# Mutating a minibinder against an Enterobacter fimbrial protein

The starting design is a 69-residue minibinder that rests its strands against strands and loops of the target, a fimbrial protein from Enterobacter.

Target sequence: MIKWNLLNIVKNKIALAATLLLSAQFCYADECHMGIKGTEGGSSELVMTSYSNAIRWARSYGPGSSTTMRLIGTAEMDLNPWLESRCDAGTDGQYLRAKINPAYYDTTLSPTDGTVTYQTNIEGISFAVKIYSDAGGGYFQHGYDWVTIVPDNGDDRWDGKRWKAHIDIYQNDVDFKGNKNGETFLTPAASFPLGQMGLGYSTGSATDDNRPWTFTVTPSSFRIPIINTTCQTMQLDHGGTNIDLGEYMMSEFNGSPRTTSFMVQLLGCDNVWAVDFKMSTPKITGPDDDLLANVLTSNAAEGVGVRIRSVYRDENIKPASTTITYYGTDTSQGAGVGMLTFTAELVKDGKPMKAGNFKGQTTFTTTYY

Starting design: MKDYKVYIKGYKEIKRKEYYLNLKDGKKVVVISFLFIDKEDRKIRVLLYVFIDKEGNESVGKIIIPLDD

Computed backbone of the complex, before any changes:
């Protein structure tokens, strides 16, 4: 038990006296390590073995509409190389601790009690990582140093334990802006270390000296299919392609405007979080280029145009430049029905008026994400 | 049609507007736009969709739209 260091015997009268004073204080601390003998302080990549579901976006009212993180999926992960922890016989009092790598994540939002999330290839979609065995485990946590995951436990708890990972996948209502790039798989954003986990006695500083294990991801660590974002049909509420504004007397343009309500229906939609709507209009009029102009040239009414107004935003739509984004529609829940509601209004355009026939024309364009 | 009310905790209704649409096959929808305000002048819009089938049965859908300051 006393290790005599030896060949420093010329110096060893002081060292021998110090050794005799310290001989009752020499000890081997029983230890547990992440990794079998000879592998301690190693590294594993997470590798998916299964996932709960293909990804569907949760409904929200747009970016920044709440601070909620919504669970949208999970996956089970093996470690490569595999990881088994080992203990000296009779070892107790070993704490499991984790330390994050803040270069890649430390978001200000947390799904539970200081749990960190890491970036995927889609802004606003992130994942929490749990490292666990049959003896216990936990999630990587916020912290500037080692954080205790499993406190004090005796009786060789960690000996011979095989480790796995689990991820929870979250949609962050603050940052999510839809699947703008049309990604077909959800993956980690890049190759990076998640952090380390280690075993050690009751103080956090002992974990650094006990060869902690590093956990990593790559874009291949998981690839979870994303349900395709589609709508099958865009149609008017009454069918056809025409909205009848009716017949007008010239005097009606001096009074309260007559309005016609209509709805653009989106049918057979799947995995739609948001809809961008815009118009493409061949002829425009009005002082601010804000009206559909008359496309007729024979017996044509003059001095009027059609104003389109979004009920959703309570605002006028410029027929060549305005994009309206619709959130929180039922279309995000599978084969729902989109209900884009508008009014049309025939109004003076600022030019001299002339009676005649009127036809405004525009093409509606929708983009789903 | 029923007198629809929408209650949002901490908000007071300040405006409503109704839009009437005739769908195919004798069905109708009424869209009711509500404007709400809280004590700090933050606003939300609620769209209530009242679907009326040809037998007169009603069903209701709702969308909440946060409005910027």
């Amino acid at each position: 038990m006393i290790k005599w260091n030896l060949l420093n015997i010329v110096k060893n009268k002081i060292a021998l006296a110090a050794t005799l004073l310290l001989s009752a204080q020499f000890c081997y601390a029983d230890e547990c390590h992440m990794g079998i003998k000879g592998t301690e302080g190693g590294s594993s990549e997470l590798v998916m073995t299964s996932y709960s579901n293909a990804i569907r976006w949760a409904r929200s009212y747009g970016p920044g509409s709440s601070t909620t993180m919504r669970l949208i999926g999970t996956a089970e992960m093996d470690l490569n190389p595999w990881l088994e922890s080992r203990c000296d016989a009779g070892t107790d009092g070993q704490y499991l601790r984790a330390k994050i790598n803040p270069a890649y994540y430390d978001t200000t939002l947390s799904p539970t009690d200081g749990t960190v999330t890491y970036q995927t290839n889609i802004e606003g979609i992130s994942f929490a990582v749990k490292i666990y065995s049959d003896a216990g485990g936990g999630y990587f946590q916020h912290g500037y140093d080692w954080v205790t995951i499993v406190p004090d436990n005796g009786d060789d708890r960690w000996d011979g334990k095989r480790w796995k990972a689990h991820i929870d996948i979250y949609q962050n209502d603050v940052d999510f802006k839809g699947n703008k790039n049309g990604e077909t798989f959800l993956t980690p954003a890049a190759s990076f270390p998640l952090g380390q986990m280690g075993l050690g006695y009751s103080t956090g500083s002992a974990t650094d000296d006990n060869r902690p294990w590093t956990f990593t991801v790559t874009p291949s660590s998981f690839r979870i299919p994303i349900i395709n974002t589609t709508c099958q049909t865009m149609q008017l509420d009454h069918g056809g392609t025409n909205i009848d504004l009716g017949e007008y007397m010239m005097s009606e343009f001096n009074g309260s405007p007559r309005t016609t309500s209509f709805m653009v229906q989106l049918l057979g939609c799947d995995n739609v979080w948001a809809v961008d709507f815009k118009m493409s209009t061949p002829k425009i009029t009005g002082p601010d280029d804000d009206l559909l102009a008359n496309v007729l040239t024979s017996n044509a009414a003059e001095g009027v145009g059609v104003r389109i107004r979004s009920v959703y935003r309570d605002e006028n739509i410029k027929p060549a430049s305005t994009t309206i984004t619709y959130y929180g529609t039922d279309t995000s829940q599978g084969a729902g029905v989109g209900m884009l509601t508008f009014t049309a209004e025939l109004v003076k355009d600022g030019k001299p008026m002339k009676a005649g026939n009127f036809k405004g024309q525009t093409t509606f364009t929708t983009t789903y994400y | 049609m029923k007198d629809y009310k929408v209650y949002i905790k901490g908000y007071k209704e300040i405006k409503r507007k109704e839009y009437y649409l005739n769908l195919k096959d004798g069905k109708k929808v009424v869209v009711i736009s509500f404007l709400f305000i809280d004590k700090e002048d933050r606003k939300i819009r609620v769209l209530l969709y009242v679907f009326i089938d040809k037998e007169g049965n009603e069903s209701v859908g709702k969308i909440i739209i946060p409005l910027d300051d």

On the binder's first strand, Tyr19 lies against target Val311 and Thr343, and Leu21 against target Ser261, Phe262 and Met263. The third strand meets target Tyr312, Asp314 and Met339, and the fourth reaches target Tyr61.

All structures and binding changes here are computed predictions, not experimental observations. Each trial mutates the working design, meaning the best binder so far, and is compared with it. Residues belong to the binder unless labelled as the target's.

## Trial 1: valine in place of Leu21, lysine in place of Arg45, glutamine in place of Tyr49

For this variant, predicted affinity falls sharply. Leu21 and Tyr49 originally share target Met263, while Arg45 forms a salt bridge with target Asp314. The variant has no reliable pose, so lost hydrophobic packing is only a plausible cause.

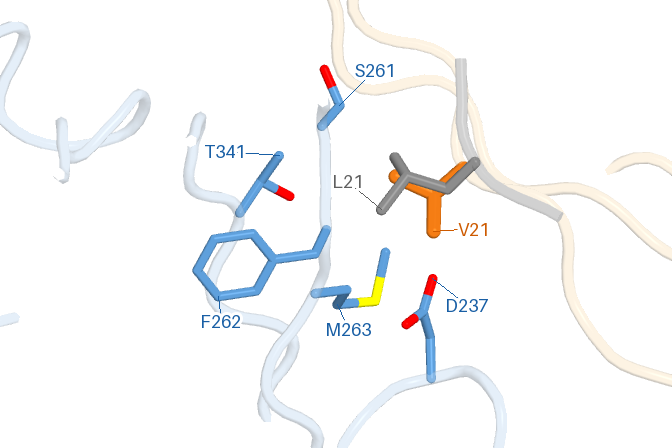
Valine in place of Leu21 near target Phe262 and Met263, with the old side chain gray, the new one orange and target residues blue. Throughout, dashed lines are the polar contacts of just the one model drawn; the description keeps to bonds found in a majority of the models.

## Trial 2: glycine in place of Asn22, alanine in place of Leu67

With these mutations, binding is expected to go down steeply. Asn22 only grazes target Asp237 and His238, and Leu67 has no lasting contact, so contacts do not explain the loss. The variant cannot be placed confidently; glycine may loosen the first strand.

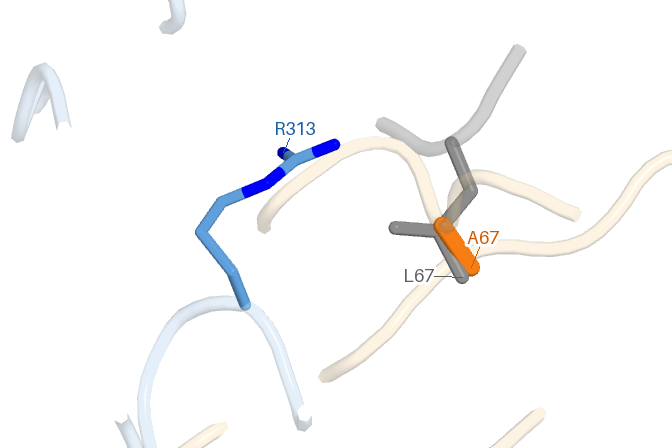
Alanine in place of Leu67 near target Arg313, with the variant overlaid on the earlier design's pose.

## Trial 3: asparagine in place of Asp38, lysine in place of Glu40

Predicted binding is essentially unaffected. Neither position, on the second strand and the following loop, steadily touches the target before or after, which may be why the charge changes are tolerated. Neither mutation is kept.

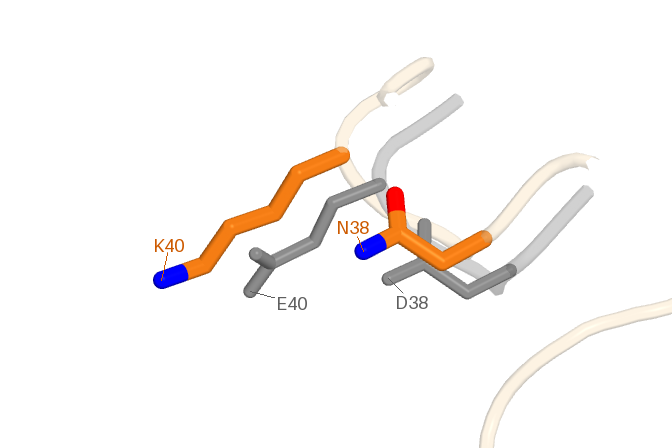
Asparagine in place of Asp38 and lysine in place of Glu40, with no target residue close enough to draw.

## Trial 4: methionine in place of Tyr19, tyrosine in place of Val29

What follows is a large predicted impairment, with no dependable pose. The ring that rests on target Val311 and Thr343 is gone, and a bulky one replaces a second-strand valine that skims target Met263. Lost packing or crowding could be responsible.

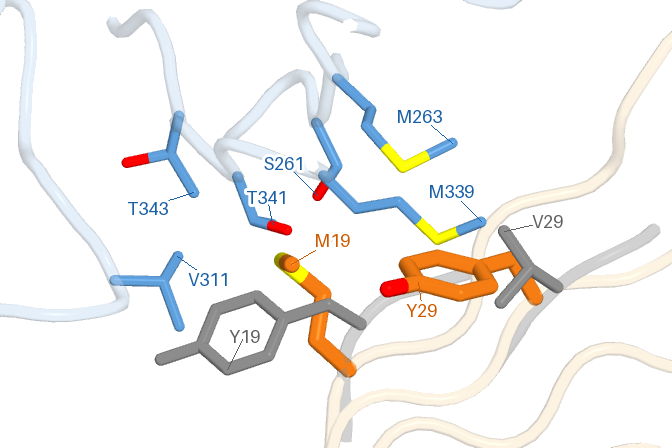
Methionine in place of Tyr19 and tyrosine in place of Val29, near target Met263, Val311 and Thr343.

## Trial 5: alanine in place of Val29, glutamate in place of Tyr49, isoleucine in place of Leu67

The prediction for this set is affinity-reducing. Of the original residues, Tyr49 engages most, contacting target Met263 and Met339 and hydrogen-bonding to the latter's backbone. A carboxylate probably suits those methionines poorly, but the pose is uncertain and the mutations are not separated.

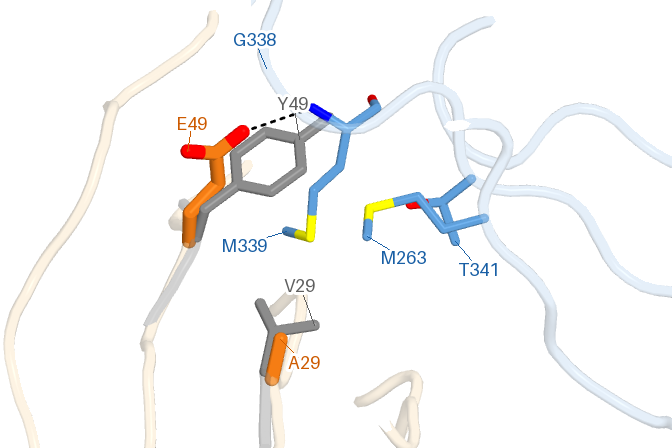
Glutamate in place of Tyr49 and alanine in place of Val29, near target Met263 and Met339.

## Trial 6: serine in place of Lys24, valine in place of Ile64

Modelled affinity stays about level. Ser24 preserves its loop's contact with target His238 and adds a backbone hydrogen bond to target Asp237, while Val64 still meets target Tyr61. Smaller side chains seem adequate here, but the starting design remains the working design.

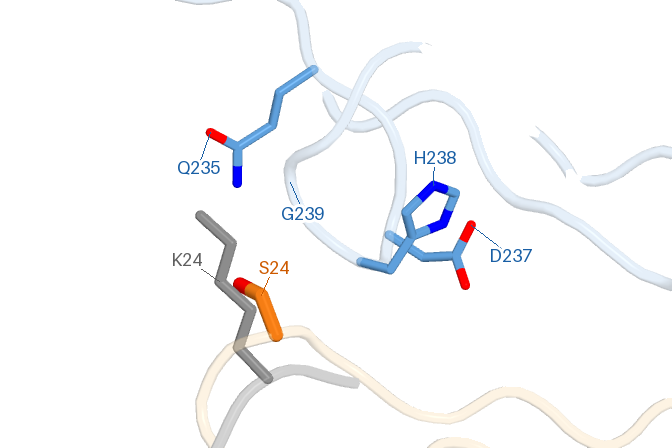
Serine in place of Lys24, near target Asp237 and His238.

## Trial 7: phenylalanine in place of Leu21, aspartate in place of Ile63, leucine in place of Ile64

With these mutations, binding is predicted to go up. Phe21 keeps leucine's contacts and also reaches target Thr341. On the fourth strand, Asp63 stays against target Gly328 and gains a salt bridge to target Arg59, while Leu64 holds target Tyr61.

Broader packing and charge pairing may together outweigh Tyr49 losing its hydrogen bond and its contact with target Met263. All three mutations carry forward.

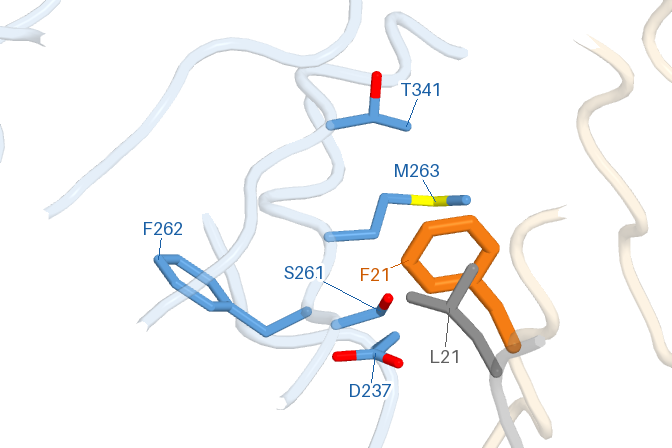
Phenylalanine in place of Leu21, near target Phe262, Met263 and Thr341.

## Trial 8: aspartate in place of Asn22, isoleucine in place of Leu64

Computed binding is about unchanged. Residue 22 still only brushes target Asp237 and His238, and either isomer at position 64 rests on target Tyr61. The working design stands.

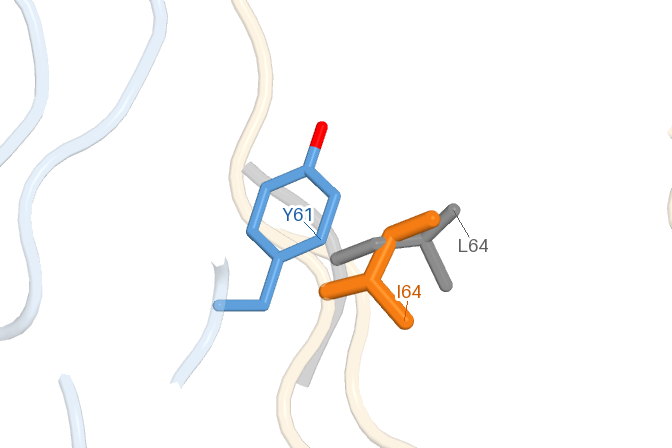
Isoleucine in place of Leu64, beside target Tyr61.

## Trial 9: arginine in place of Leu23, phenylalanine in place of Asp63

The predicted result is impairment. Leu23's packing against target Asp237 dwindles to a glancing touch, and Phe63 cannot form the salt bridge with target Arg59. The binder shifts, breaking Arg45's salt bridge and bringing Lys62 near target Arg59, where the positive charges probably repel.

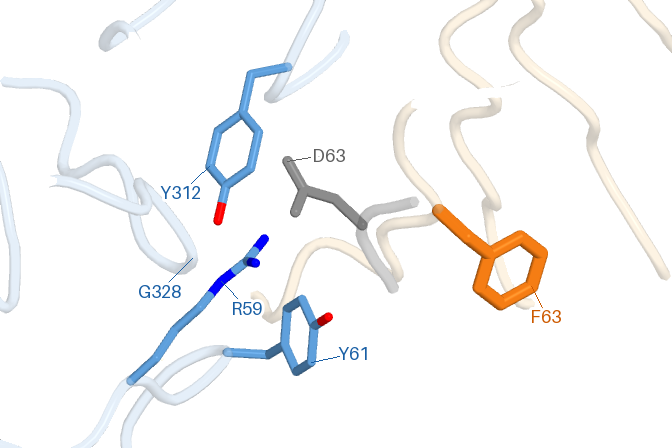
Phenylalanine in place of Asp63, near target Arg59 and Tyr61.

## Trial 10: methionine in place of Arg45, isoleucine in place of Leu64

This pair is modelled as affinity-enhancing. Met45 lies against target Asp314 without arginine's salt bridge, and Ile64 keeps target Tyr61. Elsewhere, Phe21 reaches target Asp237, while target Arg313 gains a backbone hydrogen bond from Pro66 and packing from Leu67.

Removing a positive charge may ease the approach to target Arg313, though Met45 is not tested alone. Both mutations are kept.

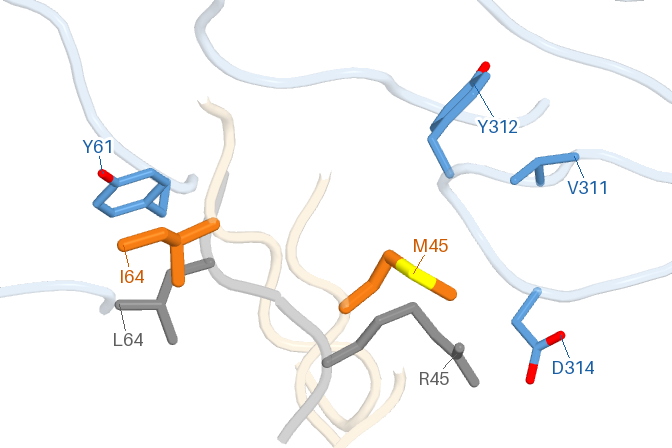
Methionine in place of Arg45 and isoleucine in place of Leu64, with target Tyr61, Tyr312 and Asp314.

## Trial 11: serine in place of Tyr19, glutamine in place of Leu67

Relative to the working design, predicted affinity falls. Ser19 trades ring packing on target Val311 and Thr341 for a hydrogen bond to target Ser261. Gln67 adds hydrogen bonds to target Tyr312 and Arg313, but Ile64 leaves target Tyr61. The new polar contacts apparently do not repay the lost packing.

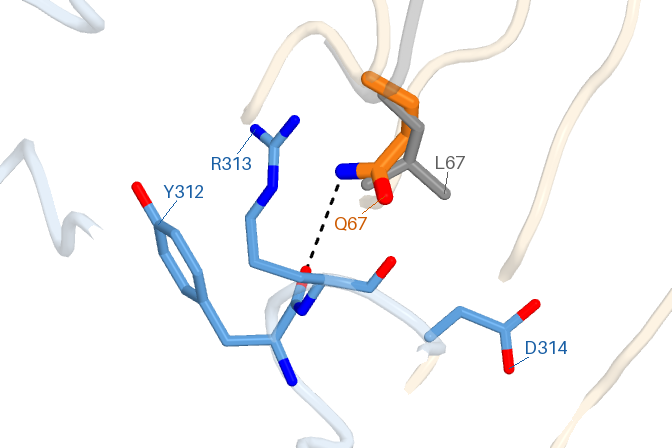
Glutamine in place of Leu67, near target Tyr312 and Arg313.

## Trial 12: serine in place of Phe21, valine in place of Asp63

If these mutations are applied, binding is expected to go down. Ser21 hydrogen-bonds to target Asp237 and touches target Met263, but covers much less than the ring. Val63 exchanges the salt bridge to target Arg59 and a hydrogen bond to target Tyr326 for nonpolar contacts. Either loss could matter.

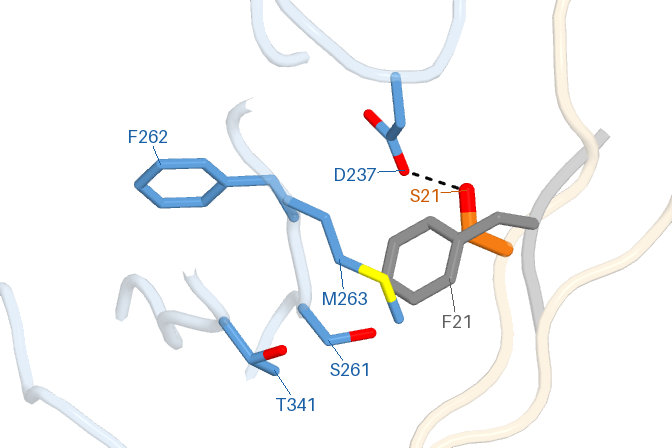
Serine in place of Phe21, near target Asp237 and Met263.

## Trial 13: histidine in place of Asp63, tryptophan in place of Leu67

Modelled binding suffers. His63 gives up aspartate's links to target Arg59 and Tyr326. Trp67, perhaps too bulky, loses leucine's hold on target Arg313, and Pro66's hydrogen bond there disappears too.

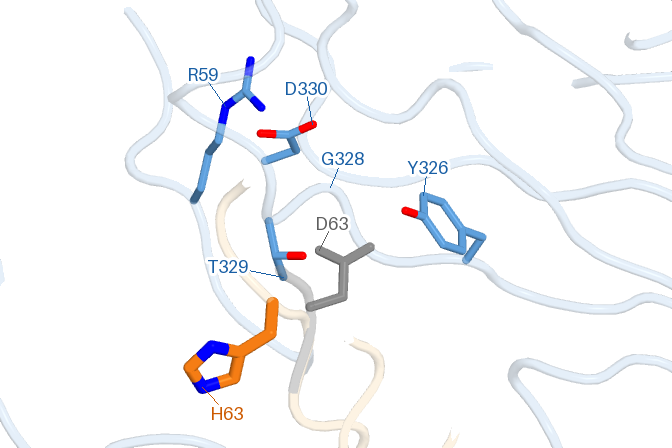
Histidine in place of Asp63, near target Arg59 and Tyr326.

## Trial 14: glycine in place of Lys24, arginine in place of Asp63

What follows for computed binding is impairment. Gly24 loses lysine's contacts with target Asp237 and Gly239, possibly through added flexibility. Arg63 hydrogen-bonds to the backbone of target Gly328, but replaces attraction to target Arg59 with likely repulsion.

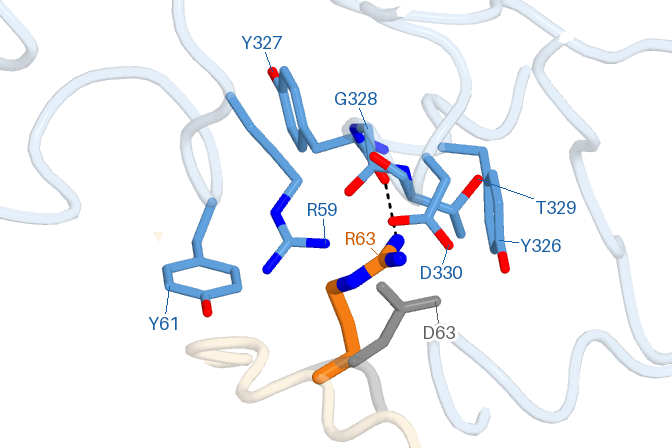
Arginine in place of Asp63, near target Arg59 and Gly328.

## Trial 15: threonine in place of Lys24, methionine in place of Leu47

The prediction for this pair is affinity-enhancing. Thr24 retains the backbone hydrogen bond with target Asp237 and leans on target His238 instead of Gly239. On the third strand, Met47 keeps target Tyr312 and adds target Val311, plausibly through its longer, flexible side chain. Either may contribute, and both carry forward.

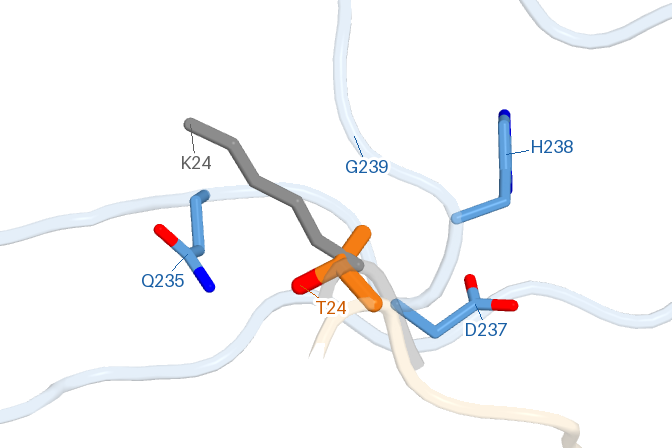
Threonine in place of Lys24, near target Asp237, His238 and Gly239.

## Trial 16: tyrosine in place of Phe21, lysine in place of Thr24

For this variant, predicted affinity falls sharply. Tyr21 loses contact with target Ser261, Lys24 with target His238, and Leu23 with target Asp237. Earlier working designs tolerate Lys24, so a poorly accommodated tyrosine hydroxyl is the likelier, though unproven, cause.

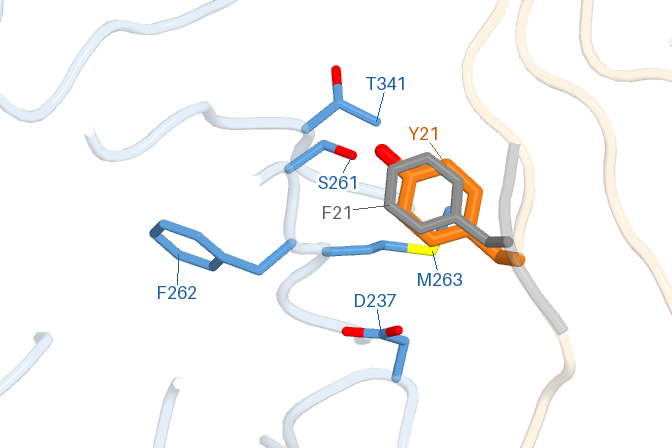
Tyrosine in place of Phe21, near target Asp237, Ser261 and Met263.

## The final design and the target's preferences

The best design overall comes from trial 15: MKDYKVYIKGYKEIKRKEYYFNLTDGKKVVVISFLFIDKEDRKIMVMLYVFIDKEGNESVGKDIIPLDD

It differs from the start at Phe21, Thr24, Met45, Met47 and Asp63, and its predicted binding is far better.

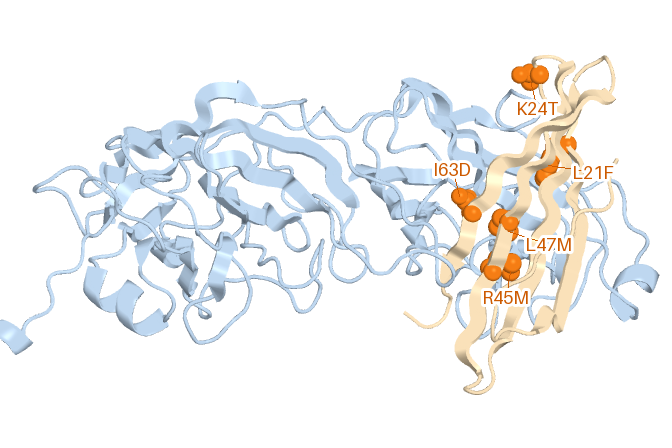
The whole final complex, with the target pale blue, the binder pale orange and side chains that differ from the start as orange spheres.

The predictions favor aromatic packing from the first strand: Phe21 across target Ser261 to Met263, and Tyr19 on target Val311. Leu23 and the backbone of Thr24 hold target Asp237. On the third strand they favor uncharged side chains, with Met45 and Met47 along the target's Val311 to Asp314 loop, and Tyr49 and Phe51 on target Met339. Lys15 now supplies a salt bridge to target Asp314. Further along, aliphatic Ile64, Ile65 and Leu67 meet target Tyr61, Tyr312 and Arg313, respectively.

Aspartate appears preferred at position 63, near target Arg59, although every replacement comes with another mutation and its salt bridge is not among the final model's main contacts.

The predictions disfavor variants that remove the rings at positions 19 or 49, make position 21 small or polar, put glycine at 22 or 24, or bring positive charge toward target Arg59. Each of these lessons rests on combined mutations.